The target is an adenylylsulfate kinase from Chloroflexota, or possibly one domain of it, and the binder is a helical minibinder of 73 residues.

Target sequence: MKRASLIVFTGLPGAGKSSIAEAVAYELGIPVFAKDWLEATLLRCKLQPAPDGPPLGSAGYQLLTTLAERQLQLGQSVILDSVASTLSIRATWRALAQTHQAEWRVIECICSDEAAHRNRLGRRQRGIPGWHELDWSEVERVKAYYAPWDEERLILDAVNSPEDNIAAALRYLHSHSN

Starting design: QEEELEELEERLEELLEKAEKGEITEEDFIELIKVMNEILAILMKIENKSEEEKELYDEVMRLQDEYVMFFPR

Modelled complex:
Amino acid sequence: MKRASLIVFTGLPGAGKSSIAEAVAYELGIPVFAKDWLEATLLRCKLQPAPDGPPLGSAGYQLLTTLAERQLQLGQSVILDSVASTLSIRATWRALAQTHQAEWRVIECICSDEAAHRNRLGRRQRGIPGWHELDWSEVERVKAYYAPWDEERLILDAVNSPEDNIAAALRYLHSHSN
Amino acid sequence: QEEELEELEERLEELLEKAEKGEITEEDFIELIKVMNEILAILMKIENKSEEEKELYDEVMRLQDEYVMFFPR
């Protein structure tokens, strides 16, 4: 039986991770769960966190973790689409993959041209119900706490064509089967 | 790295105290996440952690899960 993979598409907002992750999910026939979609759903449910309780962003990570765990328990691969800005969530998901004897695969999406990055963000309309897309000031706030990745990963740059990035992701995800 | 870790721990304590008092700003929350990342980055490079380092690692891991503020929407 083929070994399952926990695959994380990560990177700053507007770096193209969602579009590439969705295309890869389609080609491989495996699910992709995106933090933004989950949080938009929570907002539409009008859930009120406790006054001193965790913020909505923590709930998004917990939902992604639960969904990934359930897939891995069934021996099924899963894609998480998330900024994954904190070292704690990265360590949690790496340990989750290890616990279920799954491959841990990281694909970091960047945009090396800042002007292009800002333009991509400003034009983005992903059709997520009830979701307001971020502006650049919000991306700058994420940049302030986004931890650098210090482990083996595939890096995709949004200045390259989507077709090339999708092909690179698929090659990366298939290469381990050797 | 030891002096850098000590400075980060002091800053972490200050930010947590502000959070407990309800005095924390959005800028403070951003710094809180960043400080936790920096502490974890240092601790993850230590191959043979002392008991104190392991306790700090576990505590910061837990805190980051509890207090992470989501800014990208």

Every structure and binding effect described here is computed, and none has been measured.

The starting design meets the target with its second and third helices and its tail. On helix 2, the binder's Glu26 forms a salt bridge with target Arg141, while Ile30, Ile33 and Lys34 gather around target Tyr145. Binder Asn37 hydrogen-bonds to the target backbone at Leu87 and Tyr145, and binder Leu40 and Met44 lie against that same leucine. From helix 3, Gln64 and Asp65 hydrogen-bond to target Ser88, and Met69 touches target Pro55. The binder's last residue, Arg73, rests on target Trp131 and Leu134. This design is the current lead as the trials begin.

## Trial 1: Glu26Asp

After Glu26Asp, the binder is predicted to match the current lead in affinity. Aspartate keeps the negative charge but is one carbon shorter, and it loses both the salt bridge and the side-chain contact with target Arg141. That ion pair therefore seems to contribute little. The replacement is not kept.

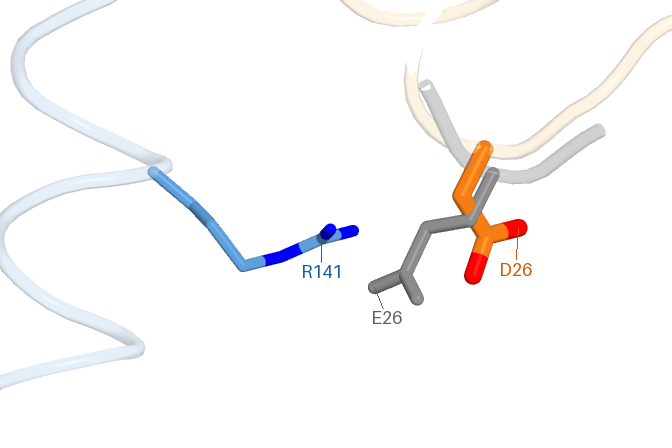
Glu26Asp beside target Arg141, with the old side chain in gray, the new one in orange and the target's residues in blue. In every panel, a dashed line is a polar contact in that particular model; the text counts only contacts that most of the models share.

## Trial 2: Leu40Asn + Met44Val

Leu40Asn + Met44Val sends predicted binding far below that of the current lead. Both original helix 2 side chains cover target Leu87, and Leu40 also reaches target Ser88. The variant has no reliable modelled placement. A polar amide and a shorter valine probably cover the target's leucine poorly, though their effects cannot be separated. Both are dropped.

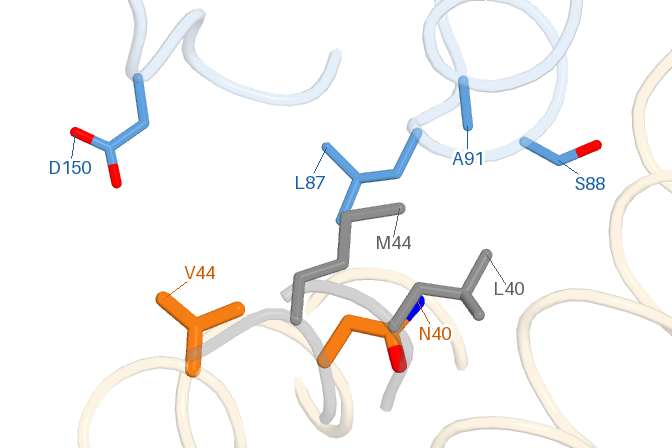
Leu40Asn + Met44Val with target Leu87, Ser88, Ala91 and Asp150.

## Trial 3: Glu26Ala + Leu40Ala

The binder bearing Glu26Ala + Leu40Ala is expected to engage the target far less tightly than the current lead. Alanine removes the charge facing target Arg141 and most of the bulk facing target Leu87 and Ser88, and the model finds no convincing arrangement. Since losing the salt bridge was tolerated in trial 1, Leu40Ala is the likelier cause, although it is not tested alone. Neither is kept.

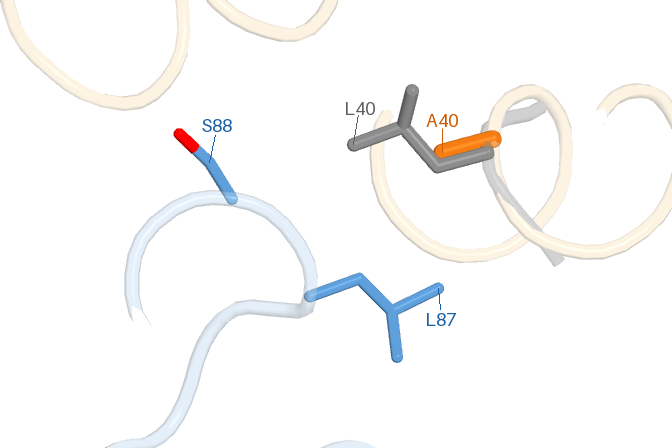
Leu40Ala next to target Leu87 and Ser88.

## Trial 4: Gln64Tyr + Met69Asn

With Gln64Tyr + Met69Asn, the binder shows a predicted loss in affinity relative to the current lead. On helix 3, Gln64 hydrogen-bonds to both the side chain and backbone of target Ser88. Tyrosine gives these up and bonds to the backbone of target Leu87, while Asn69 only grazes the Pro55 region that methionine touched.

The whole binder shifts. Its tail gains hydrogen bonds to target Lys35 and Tyr61, but binder Asn37 loses its bond to Leu87, and binder Lys34 and Met61 lose contact with target Tyr145 and Ala91, respectively. The bulky ring may force this move, but either replacement could contribute. The pair is discarded.

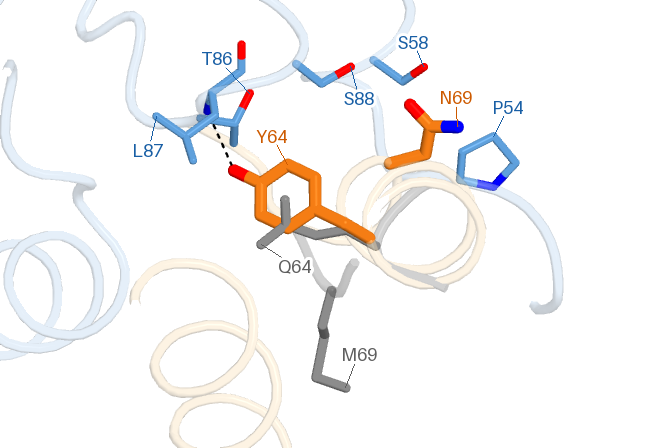
Gln64Tyr + Met69Asn with target Pro54, Ser58, Thr86, Leu87 and Ser88, the old binder overlaid on the new pose.

## Trial 5: Glu66Tyr

Glu66Tyr brings predicted binding up against the current lead. The helix 3 glutamate only brushes target Pro55, and the tyrosine makes no persistent contact with the target, so the contacts do not explain the gain. Glu66Tyr is carried forward in the current lead.

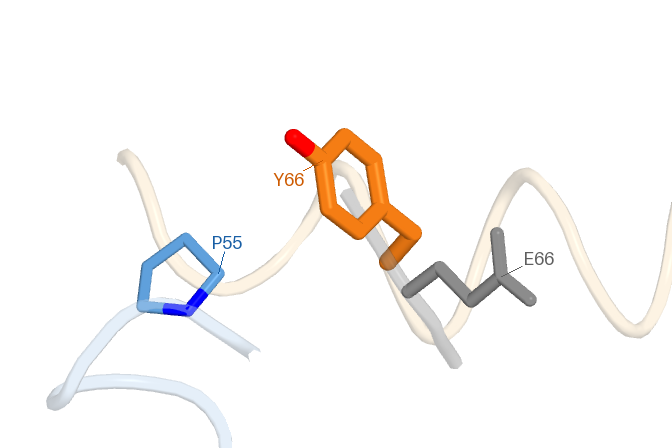
Glu66Tyr near target Pro55.

## Trial 6: Leu40Asp + Arg73Gly

The binder bearing Leu40Asp + Arg73Gly is modelled to hold the target far less tightly than the current lead. Aspartate puts a charge where leucine met target Leu87, and glycine removes the tail side chain that lay on target Trp131 and Leu134. No dependable complex emerges. Burying a carboxylate against a leucine is probably costly, but the tail may share the blame. Both replacements are dropped.

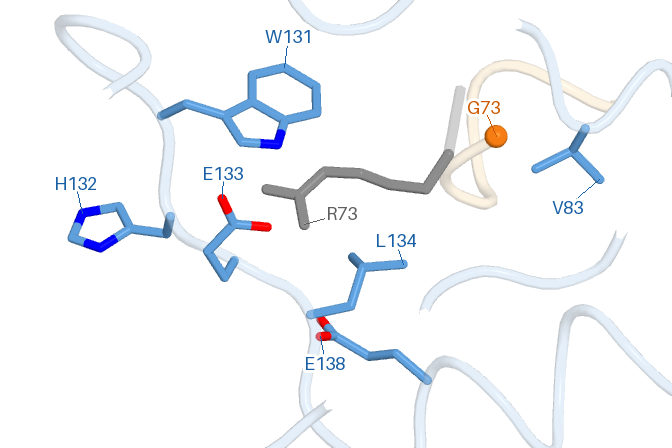
Arg73Gly with target Val83, Trp131, His132, Glu133, Leu134 and Glu138.

## Trial 7: Lys34Gly + Arg73Ile

After Lys34Gly + Arg73Ile, the binder is expected to lose affinity relative to the current lead. Glycine gives up the lysine's contact with target Ala144 and Tyr145, and it may also destabilize helix 2. In the tail, isoleucine keeps target Leu134 and trades Trp131 for Val142. The loss cannot be assigned to either replacement, and neither is kept.

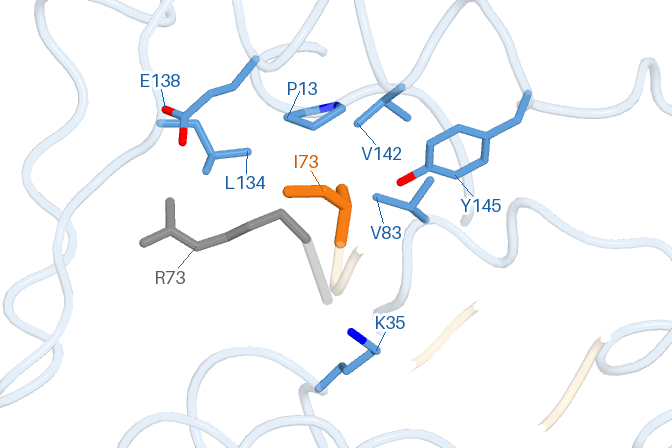
Arg73Ile among target Pro13, Lys35, Val83, Leu134, Glu138, Val142 and Tyr145.

## Trial 8: Ile30Phe

Ile30Phe takes computed binding far down from the current lead. Isoleucine on helix 2 fits against target Arg141, Ala144 and Tyr145, whereas phenylalanine loses Ala144. Binder Glu26 also loses its packing with Arg141, and binder Arg73 leaves target Trp131, although binder Asn37 gains a bond to the backbone of target Ser85. The ring is probably too bulky for this spot between helices, so hydrophobicity alone does not seem enough. Ile30 stays.

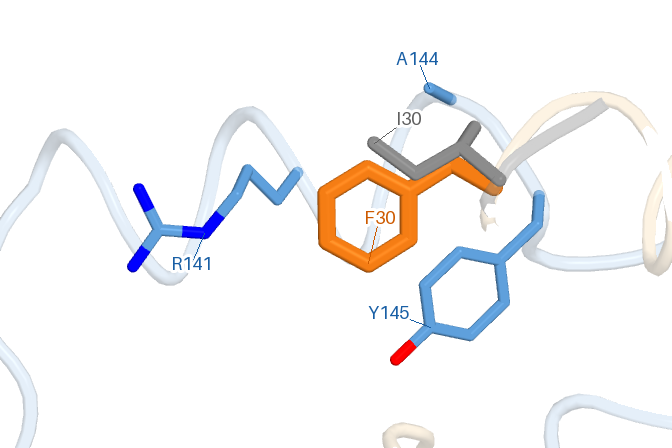
Ile30Phe against target Arg141, Ala144 and Tyr145.

## Trial 9: Met69Gly

The binder bearing Met69Gly is predicted to engage the target more tightly than the current lead. In that design, the methionine near the end of helix 3 touches target Pro54 and Ser58. Glycine instead forms a backbone-to-backbone hydrogen bond with target Gly57, and neighboring binder Phe70 settles onto target Pro55. Removing the side chain plausibly lets the main chains approach, which an asparagine, as in trial 4, might not allow. Met69Gly joins Glu66Tyr in the current lead.

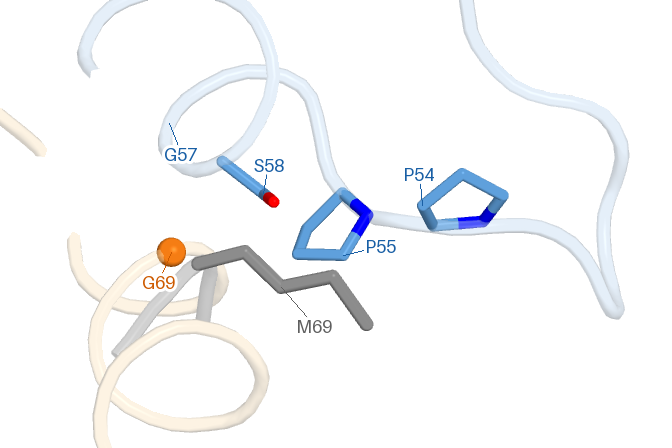
Met69Gly with target Pro54, Pro55, Gly57 and Ser58.

## Trial 10: Phe70Trp

After Phe70Trp, predicted affinity is about level with the current lead. The larger ring only skims target Pro55, where phenylalanine sat against it. Meanwhile, binder Phe29 takes over from binder Phe71 in touching target Tyr145. Extra aromatic bulk at the end of helix 3 appears to add nothing, and Phe70 stays.

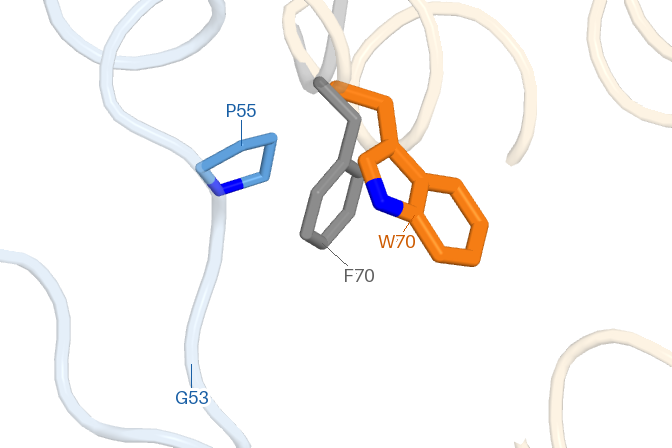
Phe70Trp near target Gly53 and Pro55.

## Trial 11: Tyr57Met + Phe70Ile

Tyr57Met + Phe70Ile leaves computed binding essentially flat against the current lead. On helix 3, Tyr57 has only a glancing contact with target Ala91, and methionine has no lasting one. Ile70 preserves the contact with target Pro55, suggesting that an aromatic ring is unnecessary there. Among smaller adjustments, binder Met44 replaces Met61 at Ala91, and binder Phe29 again replaces Phe71 at target Tyr145. The pair is not adopted.

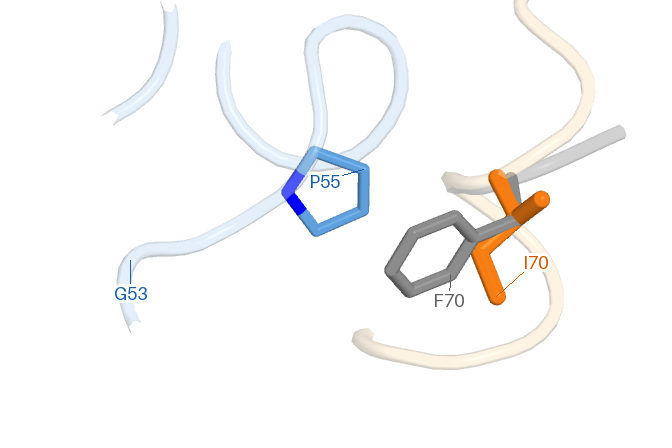
Phe70Ile near target Gly53 and Pro55.

## Trial 12: Ala41Arg

The binder bearing Ala41Arg is expected to engage the target about as tightly as the current lead. The longer side chain on helix 2 lies against target Leu87, which alanine hardly reaches. However, binder Ile30 loses contact with target Arg141, and binder Asn37 loses its bond to the backbone of target Tyr145. These changes may cancel out. Ala41 stays.

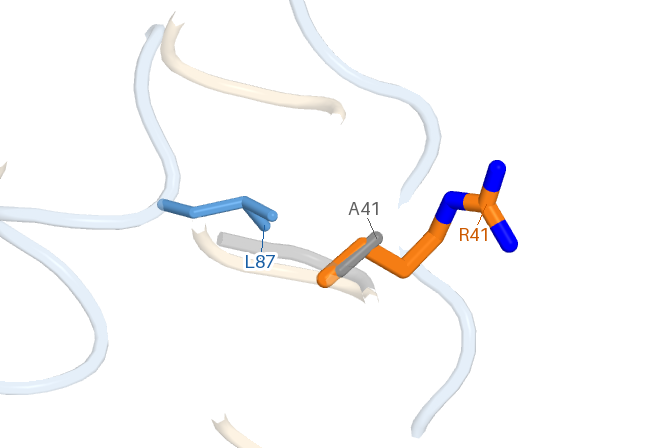
Ala41Arg beside target Leu87.

## Trial 13: Leu40Met

With Leu40Met, the binder shows roughly the same predicted affinity as the current lead. Methionine keeps the contact with target Leu87 and loses the one with Ser88, while binder Asn37 gains contact with target Ala147. Set beside the paired trials with asparagine, alanine and aspartate, this suggests that position 40 needs a sizeable nonpolar side chain, with some freedom in shape. Leu40 stays.

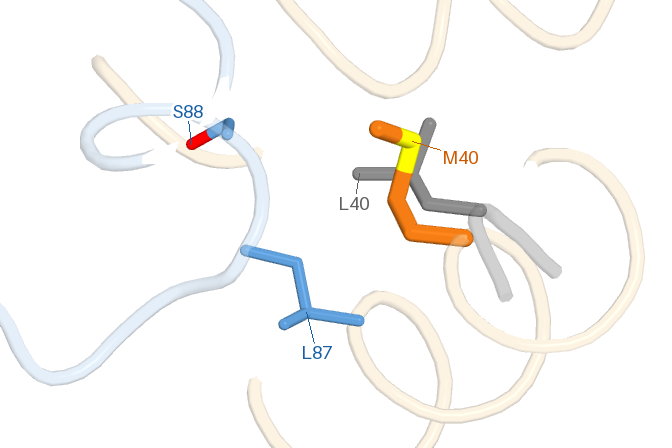
Leu40Met against target Leu87 and Ser88.

## Trial 14: Gln64His

Gln64His brings predicted binding down from the current lead. Histidine still touches target Thr86 and Ser88 and hydrogen-bonds to the serine side chain, but the bond to the serine backbone is gone. As with tyrosine, a rigid ring seems unable to reproduce the geometry of glutamine's amide. Binder Arg73 also gains a salt bridge with target Asp36 while nearing the like charge of target Arg126, which complicates the reading. Gln64 stays.

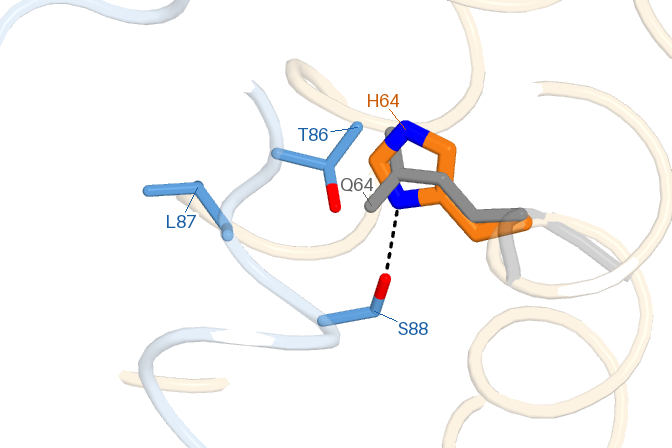
Gln64His with target Thr86, Leu87 and Ser88.

## Trial 15: Asn37Ile

The binder bearing Asn37Ile is computed to engage the target far less tightly than the current lead. From the middle of helix 2, asparagine links the target backbone at Leu87 and Tyr145, tying two parts of the site together. Isoleucine's side chain cannot form hydrogen bonds, and the variant's position on the target becomes uncertain. It probably leaves those backbone groups covered but unpaired. Asn37 stays.

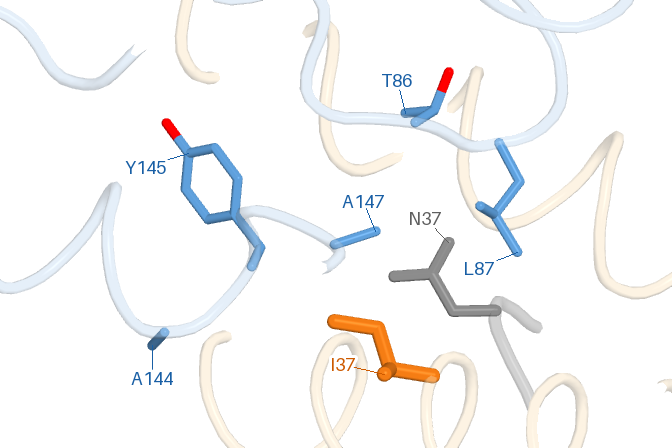
Asn37Ile with target Thr86, Leu87, Ala144, Tyr145 and Ala147.

## Trial 16: Ile33Leu + Arg73Glu

After Ile33Leu + Arg73Glu, the binder shows a predicted gain in affinity over the current lead. Leucine on helix 2 preserves the contact with target Tyr145. In the tail, arginine lay along target Trp131 and Leu134 and bonded to the His132 backbone. Glutamate moves elsewhere, hydrogen-bonding to target Tyr61, Ser85 and Tyr145 and nestling against Val83 and Val142. Binder Phe29 gains contact with target Arg141 and Tyr145, as binder Phe71 leaves that tyrosine.

A carboxylate suits this cluster of hydroxyl groups and offers a plausible explanation, but neither replacement is tested alone. Both are carried forward.

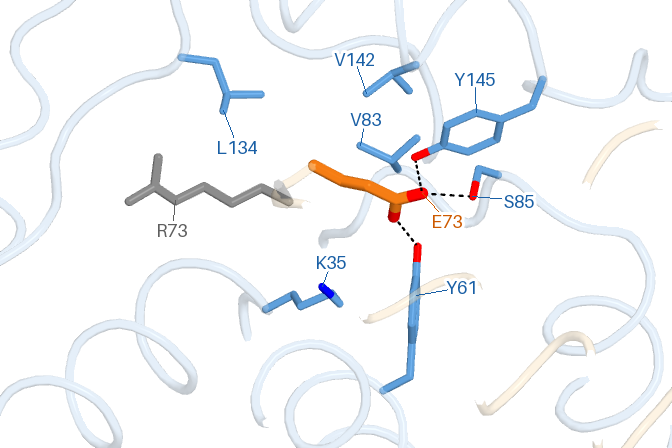
Arg73Glu among target Lys35, Tyr61, Val83, Ser85, Leu134, Val142 and Tyr145.

## The resulting design

The best design overall carries Ile33Leu + Glu66Tyr + Met69Gly + Arg73Glu. It is predicted to bind far better than the starting design, and its interface is modelled with confidence. Here binder Tyr66 lies against target Pro54 and Pro55 and hydrogen-bonds to the Gly53 backbone, contacts it lacked when first introduced.

Final design: QEEELEELEERLEELLEKAEKGEITEEDFIELLKVMNEILAILMKIENKSEEEKELYDEVMRLQDYYVGFFPE

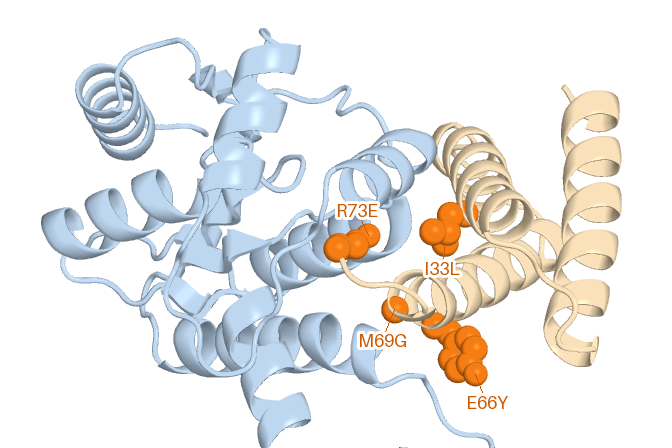
The whole final complex, with the target in pale blue, the binder in pale orange and the side chains that differ from the start as orange spheres.

## What this target wants from a binder

The predictions favor precise polar anchors surrounded by well-fitted nonpolar side chains. Binder Asn37 links the target backbone at Leu87 and Tyr145, and binder Gln64, alongside Asp65, holds target Ser88. Around them, the models favor leucine or methionine at binder position 40 to cover target Leu87, and isoleucine at position 30 against target Arg141, Ala144 and Tyr145.

Toward the binder's end, they favor tyrosine at 66 and glycine at 69, which lets the backbone meet target Gly57. Glutamate at 73, facing the target's hydroxyl groups, is favored in combination with leucine at 33. Binder positions 26, 41, 57 and 70 appear tolerant of the replacements that left predicted binding level.

The predictions argue against a hydrophobic substitute for Asn37 and against rings at binder positions 30 and 64. On the evidence of paired replacements only, they also discourage small or polar residues at 40 and glycine at 34.